Client: My target is an anti-sigma factor antagonist from Tindallia: MNYEIQNGVLTFKFQYNPTASNINEFLKYMYQIIDTKEIYDEVVMDFSEVQYVDSTGITFLIGIYRYLSKMKKSFRIINARKEIVDLFEIVNMTNLFQVNY

The starting design is an 84-residue minibinder: MSFLERHRERYKSVMAEFQAEIDALPLGSPEDREKLDEMEETAFSLAAEALSVDPDFAKKFGGSISALVKAQIEYFRERRAAAQ

Here is the predicted structure of the unmutated complex.
């Protein structure tokens, strides 16, 4: 997983599907970056290489969203495949944060 | 309008009605908790209906949808608890 910060936006690019098999690696790394970097107002998750998210990955993503909300920072997902966008739209989760193609 | 778009609008509408009913209830009352339980059951039922029309999507994402419903309802429960 790579990250960059540009124009107040902290972007994480997922190189693996967010799943139970790899969640611990993502979780620790992402929280460390979120907590140690100071100059950003928004976190963006780049899903351009993501084909699938399991129930554990969902729980992780929602956990990040809630943590960022407490810090008054926004959260969104970009470059998501249609199936991934549909996944969040079926339960109107996009009312809480954007999930974009 | 596709089936998924119609389902999403129905889901949104039904959940908004539950939210309005819950907002009118005394915080932490048995009625509050009962209505939140009904909302959760209804959310899972609507999600199951949506999955029933697309077996390939249901096979791939059924667990993920269940996790999303559960997280959404937990968020509402936590918001209610924090307002007490």
């Amino acid at each position: 997983m790579n990250y960059e910060i540009q124009n107040g936006v902290l972007t994480f690019k997922f190189q693996y599907n967010p799943t139970a098999s790899n969640i611990n690696e993502f979780l620790k790394y992402m929280y460390q970056i979120i907590d140690t970097k100071e100059i950003y107002d928004e976190v963006v998750m780049d899903f351009s290489e993501v084909q699938y998210v399991d129930s554990t990955g969902i729980t992780f993503l929602i956990g990040i969203y809630r943590y960022l909300s407490k810090m008054k920072k926004s959260f969104r997902i970009i470059n998501a495949r249609k199936e991934i966008v549909d996944l969040f739209e079926i339960v109107n989760m996009t009312n809480l944060f954007q999930v974009n193609y | 309008m596709s089936f998924l778009e119609r389902h999403r609008e129905r889901y949104k509408s039904v959940m908004a009605e539950f939210q309005a009913e819950i907002d009118a209830l005394p915080l932490g009352s048995p009625e509050d908790r009962e209505k939140l339980d009904e909302m959760e059951e209804t959310a899972f039922s609507l999600a199951a209906e949506a999955l029933s029309v697309d077996p390939d999507f249901a096979k791939k994402f059924g667990g993920s949808i269940s996790a999303l419903v559960k997280a959404q309802i937990e968020y509402f429960r936590e918001r209610r608890a924090a307002a007490q």

Where do they meet?

Consultant: The binder's first and third helices cover a hydrophobic target patch that includes Ile58, Ile62, Leu87, Ile90 and Val91, bordered by Ser55, Arg66 and Glu83. All structures and outcomes here come from comparing computed predictions, not from measurements. Each round mutates the best binder so far, the parent.

Client: Is the interaction likely to be reinforced by glycine 63 to glutamate with tyrosine 75 to aspartate?

Consultant: Yes, it is predicted to be reinforced, and both mutations stay. On the third helix, Asp75 rests against target Leu96, which Tyr75 only grazes, while position 63 still just brushes target Ser55. These small differences don't clearly explain the gain.

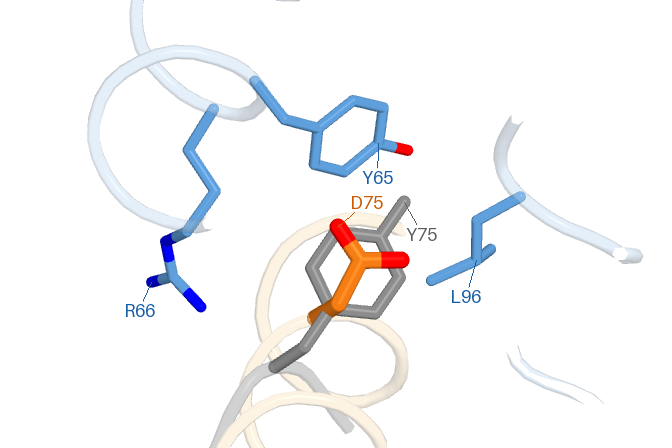
Tyrosine 75 to aspartate, with the old side chain gray, the new one orange, and target Tyr65, Arg66 and Leu96 blue. These views use one predicted model apiece and draw its polar contacts as dashes; the text follows the consensus of the predictions, so the two can differ.

Client: Could tyrosine 11 to leucine with lysine 12 to asparagine cost the binder some grip?

Consultant: Yes, the predicted grip loosens sharply, so the parent stands. Its Tyr11 and Lys12, on the first helix, lie against target Asn92, with Tyr11 also covering Val91. The variant has no reliable placement, suggesting that at least one provides important support.

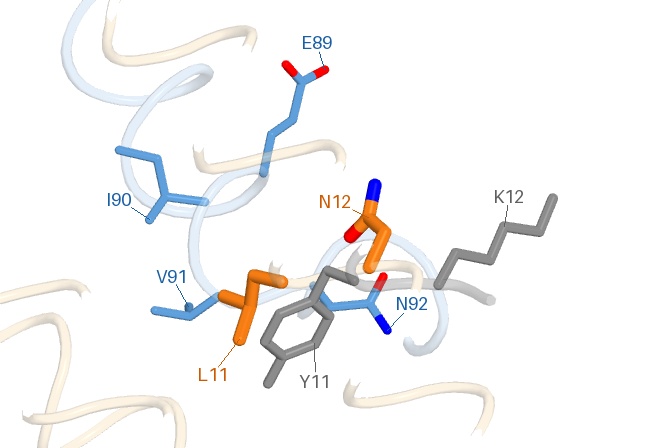
Tyrosine 11 to leucine and lysine 12 to asparagine, near target Val91 and Asn92.

Client: True or false: alanine 67 to isoleucine with alanine 81 to glutamate weakens binding.

Consultant: False; modelled binding is tighter, and both carry forward. Ile67 keeps alanine's contact with target Ile58 and adds Ser55, to which binder Glu63 now hydrogen-bonds. Position 81 makes no lasting contact either way, so better filling at 67 is the likelier cause.

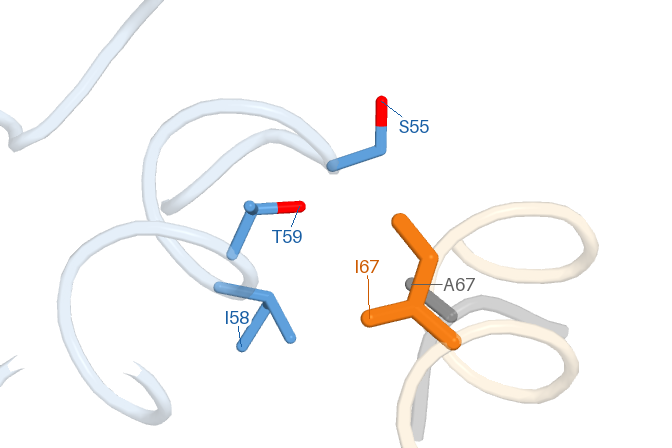
Alanine 67 to isoleucine, beside target Ser55, Ile58 and Thr59.

Client: What is the expected affinity change for leucine 68 to tryptophan with glutamate 78 to aspartate?

Consultant: A large predicted decrease, so neither is kept. Binder Leu68 nestles among target Ile58, Ile62, Leu87, Phe88, Val91 and Met93, and Glu78 forms a salt bridge with target Arg66. The variant cannot be placed with confidence. Tryptophan may overfill the pocket, and the shorter aspartate may fall short of the arginine.

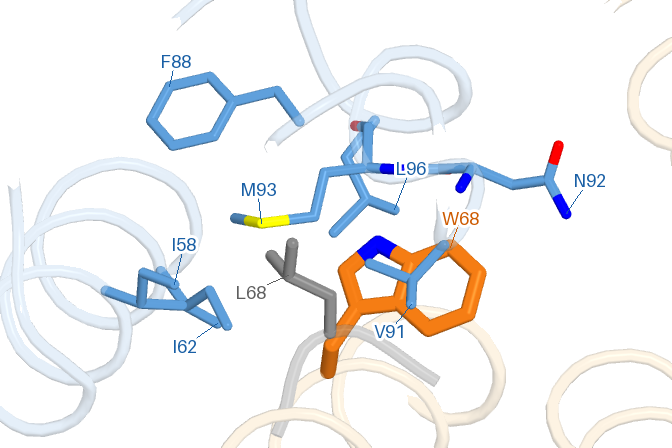
Leucine 68 to tryptophan, among target Ile58, Phe88, Val91 and Met93.

Client: Tell me whether alanine 50 to serine with glutamate 74 to phenylalanine gains or loses affinity.

Consultant: It loses predicted affinity and is set aside. Position 50, on the second helix, skims target Ile90 either way. Phe74 leans on target Arg66, which Glu74 only grazes, and binder Glu78 loses its salt bridge there. The ring seems a poor trade for that charge pair.

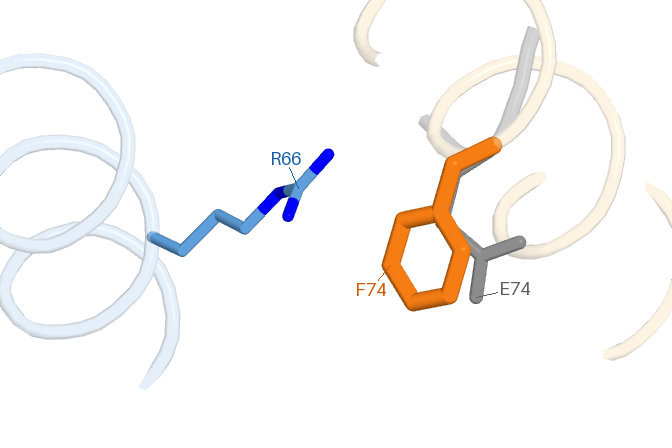
Glutamate 74 to phenylalanine, beside target Arg66.

Client: I'm worried alanine 71 to leucine with aspartate 75 to asparagine might wreck binding. Should I be?

Consultant: Yes, binding is predicted to worsen, so the parent stays. Leu71 keeps alanine's contact with target Ile62 and reaches Arg66. Asn75 hydrogen-bonds to that arginine, giving up aspartate's hydrogen bond to target Tyr65 and contact with Leu96. Binder Ile67 also leaves target Ile58, perhaps because the larger leucine shifts the helix.

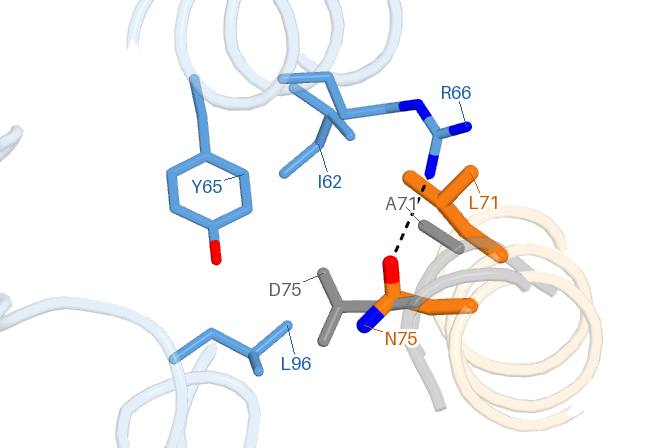
Alanine 71 to leucine and aspartate 75 to asparagine, near target Ile62, Tyr65 and Arg66.

Client: Are isoleucine 67 to phenylalanine and leucine 68 to phenylalanine likely to reinforce the interaction?

Consultant: No, they are predicted to undermine it badly and are dropped. The parent's Ile67 fits against target Ser55 and Ile58, with Leu68 in the neighbouring pocket. No dependable arrangement emerges for the variant, possibly because the rigid rings need too much room.

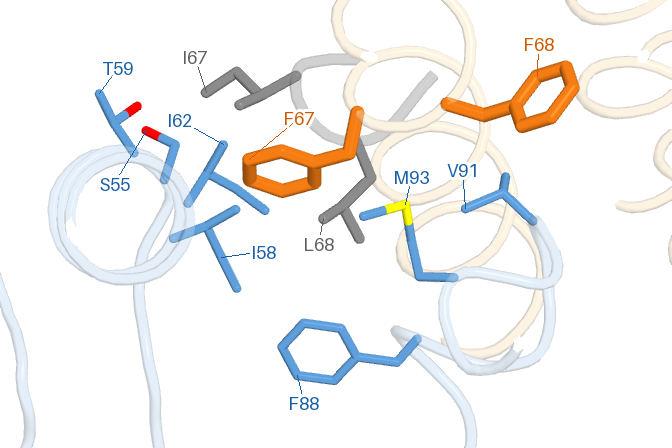
Isoleucine 67 to phenylalanine and leucine 68 to phenylalanine, overlaid on the parent's pose near target Ser55, Ile58 and Phe88.

Client: Could leucine 68 to tryptophan with aspartate 75 to tyrosine loosen the grip?

Consultant: Yes, the computed grip loosens greatly, and neither stays. The parent's Leu68 fills the pocket and its Asp75 bonds to target Tyr65, whereas the variant's position is uncertain. Tryptophan now fares badly with different companion mutations, which points to crowding without proving it.

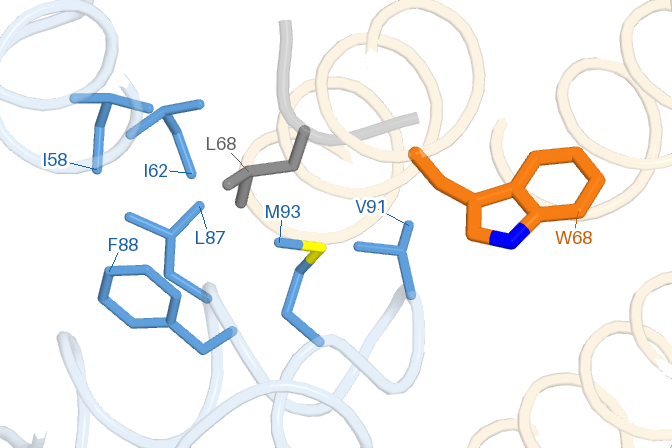
Leucine 68 to tryptophan, overlaid on the parent's pose among target Ile58, Leu87, Phe88 and Met93.

Client: True or false: with phenylalanine 61 to tyrosine and aspartate 75 to phenylalanine, the variant binds less tightly than the parent.

Consultant: False; it is predicted to bind more tightly and becomes the parent. Tyr61 keeps the ring contacts with target Tyr52, Glu83 and Leu87 and adds a hydrogen bond to Glu83. Phe75 trades aspartate's hydrogen bond for broader packing across target Ile62, Tyr65, Arg66 and Leu96. Either or both could account for the gain.

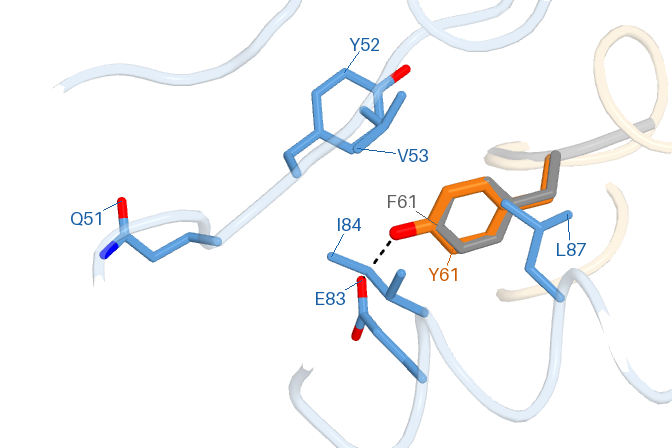
Phenylalanine 61 to tyrosine, beside target Tyr52, Glu83 and Leu87.

Client: How should affinity change with glutamate 63 to proline and phenylalanine 75 to tyrosine?

Consultant: A decrease is expected, so the parent holds. Pro63 loses the hydrogen bond to target Ser55 and may strain the helix. Of phenylalanine's target contacts, Tyr75 retains only Leu96, perhaps because its hydroxyl fits poorly. Binder Phe57 and Ile65 also lose some packing.

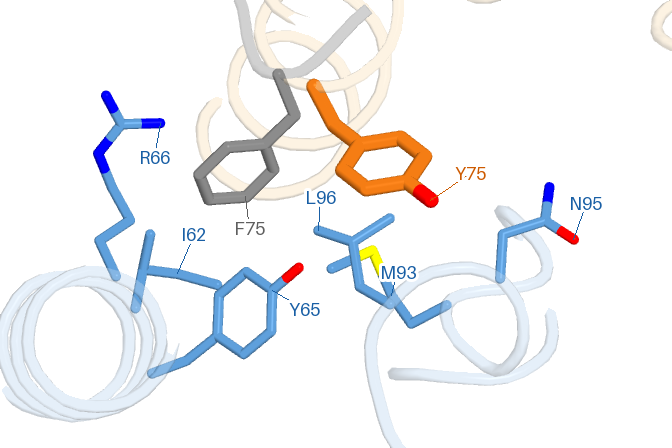
Phenylalanine 75 to tyrosine, near target Ile62, Tyr65, Arg66 and Leu96.

Client: Does isoleucine 67 to alanine with phenylalanine 75 to tyrosine gain or lose affinity?

Consultant: It loses a great deal of predicted affinity and is discarded. Ala67 hardly reaches target Ser55 and Ile58, where isoleucine sits snugly, and Tyr75 again keeps only target Leu96. Thinner packing at both places plausibly explains the loss.

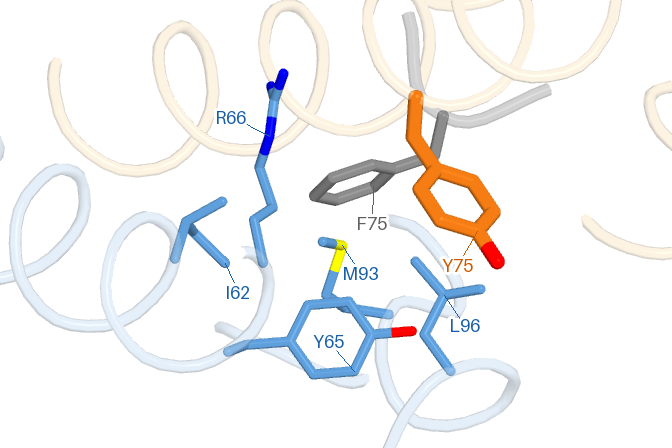
Phenylalanine 75 to tyrosine, with target Ile62, Tyr65, Met93 and Leu96.

Client: Should I worry about tyrosine 61 to asparagine with glutamine 72 to glutamate?

Consultant: Yes, binding is predicted to worsen, so neither is adopted. The smaller Asn61 still meets target Leu87 but loses Tyr52 and Glu83. Position 72 moves its hydrogen bond from the backbone of target Val91 to that of Asn92, and binder Ile65 and Val69 slip off Val91. Both mutations may contribute.

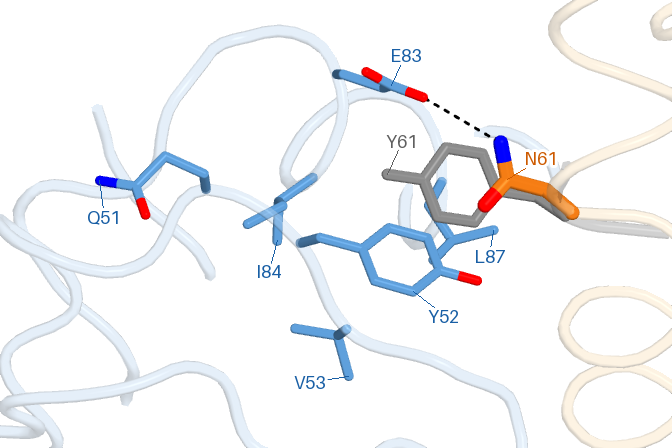
Tyrosine 61 to asparagine, beside target Tyr52, Glu83 and Leu87.

Client: Is the interaction likely to be reinforced by leucine 68 to isoleucine with alanine 71 to isoleucine?

Consultant: No, it is predicted to weaken, and the parent remains. Ile68 stays in the pocket but loses target Ile62 and Phe88, while Ile71 touches only Ile62, as alanine does. Since leucine and isoleucine are the same size, shape appears to matter at 68.

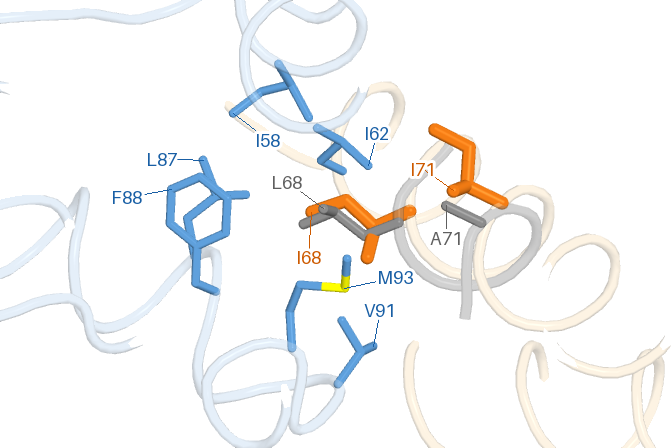
Leucine 68 to isoleucine and alanine 71 to isoleucine, among target Ile58, Ile62 and Phe88.

Client: Could histidine 7 to leucine with glutamate 63 to asparagine cost some grip?

Consultant: Yes, the modelled grip loosens, so both are left behind. Binder His7 touches target Ile90 and hydrogen-bonds to its backbone; leucine's side chain cannot make that bond and finds no lasting contact. Asn63 also loses glutamate's bond to target Ser55. Either loss could be responsible.

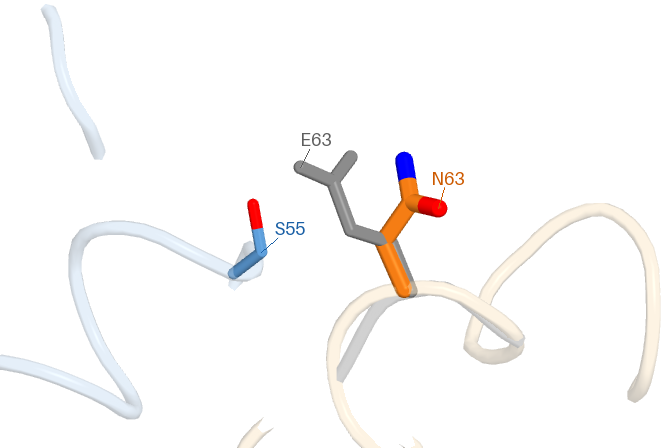
Glutamate 63 to asparagine, beside target Ser55.

Client: True or false: phenylalanine 57 to glutamate with glutamate 63 to methionine makes binding less tight.

Consultant: True, predicted binding is far weaker, and neither is retained. The parent's Phe57 lies across target Glu83, Asp86, Leu87 and Ile90, while the variant has no trustworthy placement. Glutamate would probably be repelled by those acids, and methionine is a poor hydrogen-bonding substitute for Glu63 at target Ser55.

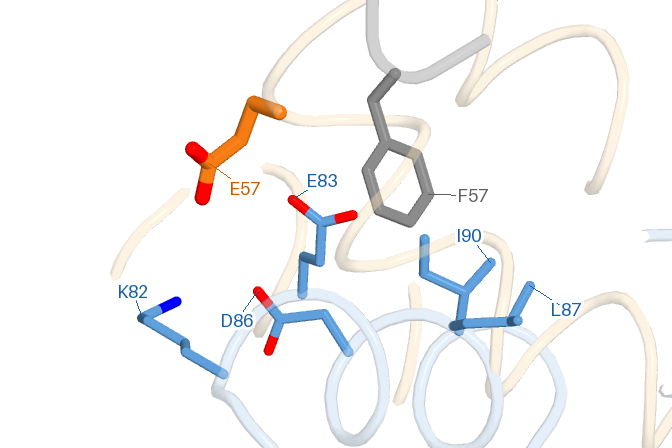
Phenylalanine 57 to glutamate, overlaid on the parent's pose near target Glu83, Asp86, Leu87 and Ile90.

Client: What affinity change is expected for lysine 60 to tryptophan with serine 64 to isoleucine?

Consultant: A large computed decrease, so the parent is unchanged. Trp60 loses lysine's salt bridge to target Glu83 and contact with Tyr52. Ile64 swaps serine's hydrogen bond to the target's Ser55 backbone for wider packing, including Val53, Ile58 and Leu87. Binder Tyr61 meanwhile parts from Tyr52 and Glu83, so the added bulk may displace useful contacts.

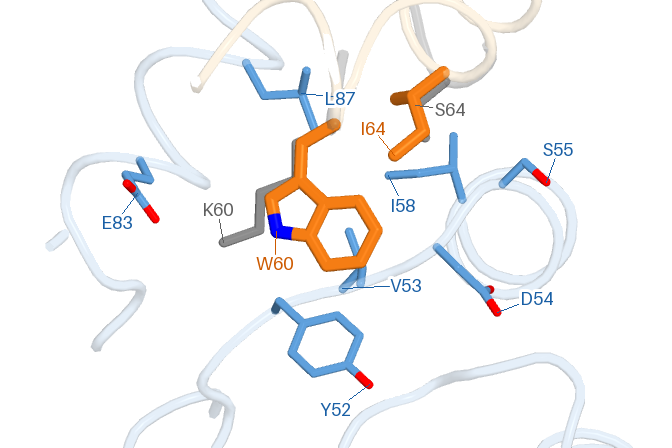
Lysine 60 to tryptophan and serine 64 to isoleucine, near target Tyr52, Ser55 and Glu83.

Client: Which design comes out best overall?

Consultant: The one from round nine, carrying Tyr61, Glu63, Ile67, Phe75 and Glu81, is predicted to bind far better than the start: MSFLERHRERYKSVMAEFQAEIDALPLGSPEDREKLDEMEETAFSLAAEALSVDPDFAKKYGESISILVKAQIEFFRERREAAQ

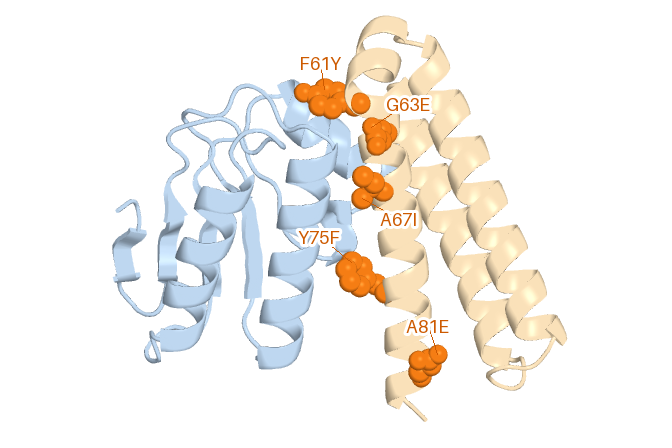
The final complex, with the target pale blue, the binder pale orange, and side chains that differ from the start as orange spheres.

Client: So what does this target want from a binder?

Consultant: The predictions favor a closely fitted hydrophobic helix face: Leu68 in the central pocket, Ile67 against target Ile58, a small Ala71, and phenylalanines at 57 and 75. Around it they favor polar partners: binder Lys60 and Tyr61 for target Glu83, Glu63 and Ser64 for target Ser55, and Glu74 and Glu78 for target Arg66. Binder His7 and Gln72 bond to the target's backbone, while Tyr11 covers target Val91 and Asn92.

They disfavor aromatics or isoleucine at 68, tyrosine at 75, an acid at 57, and bulk in place of the polar contacts at 60 and 64. Because the mutations come in pairs, each single-position preference remains an inference.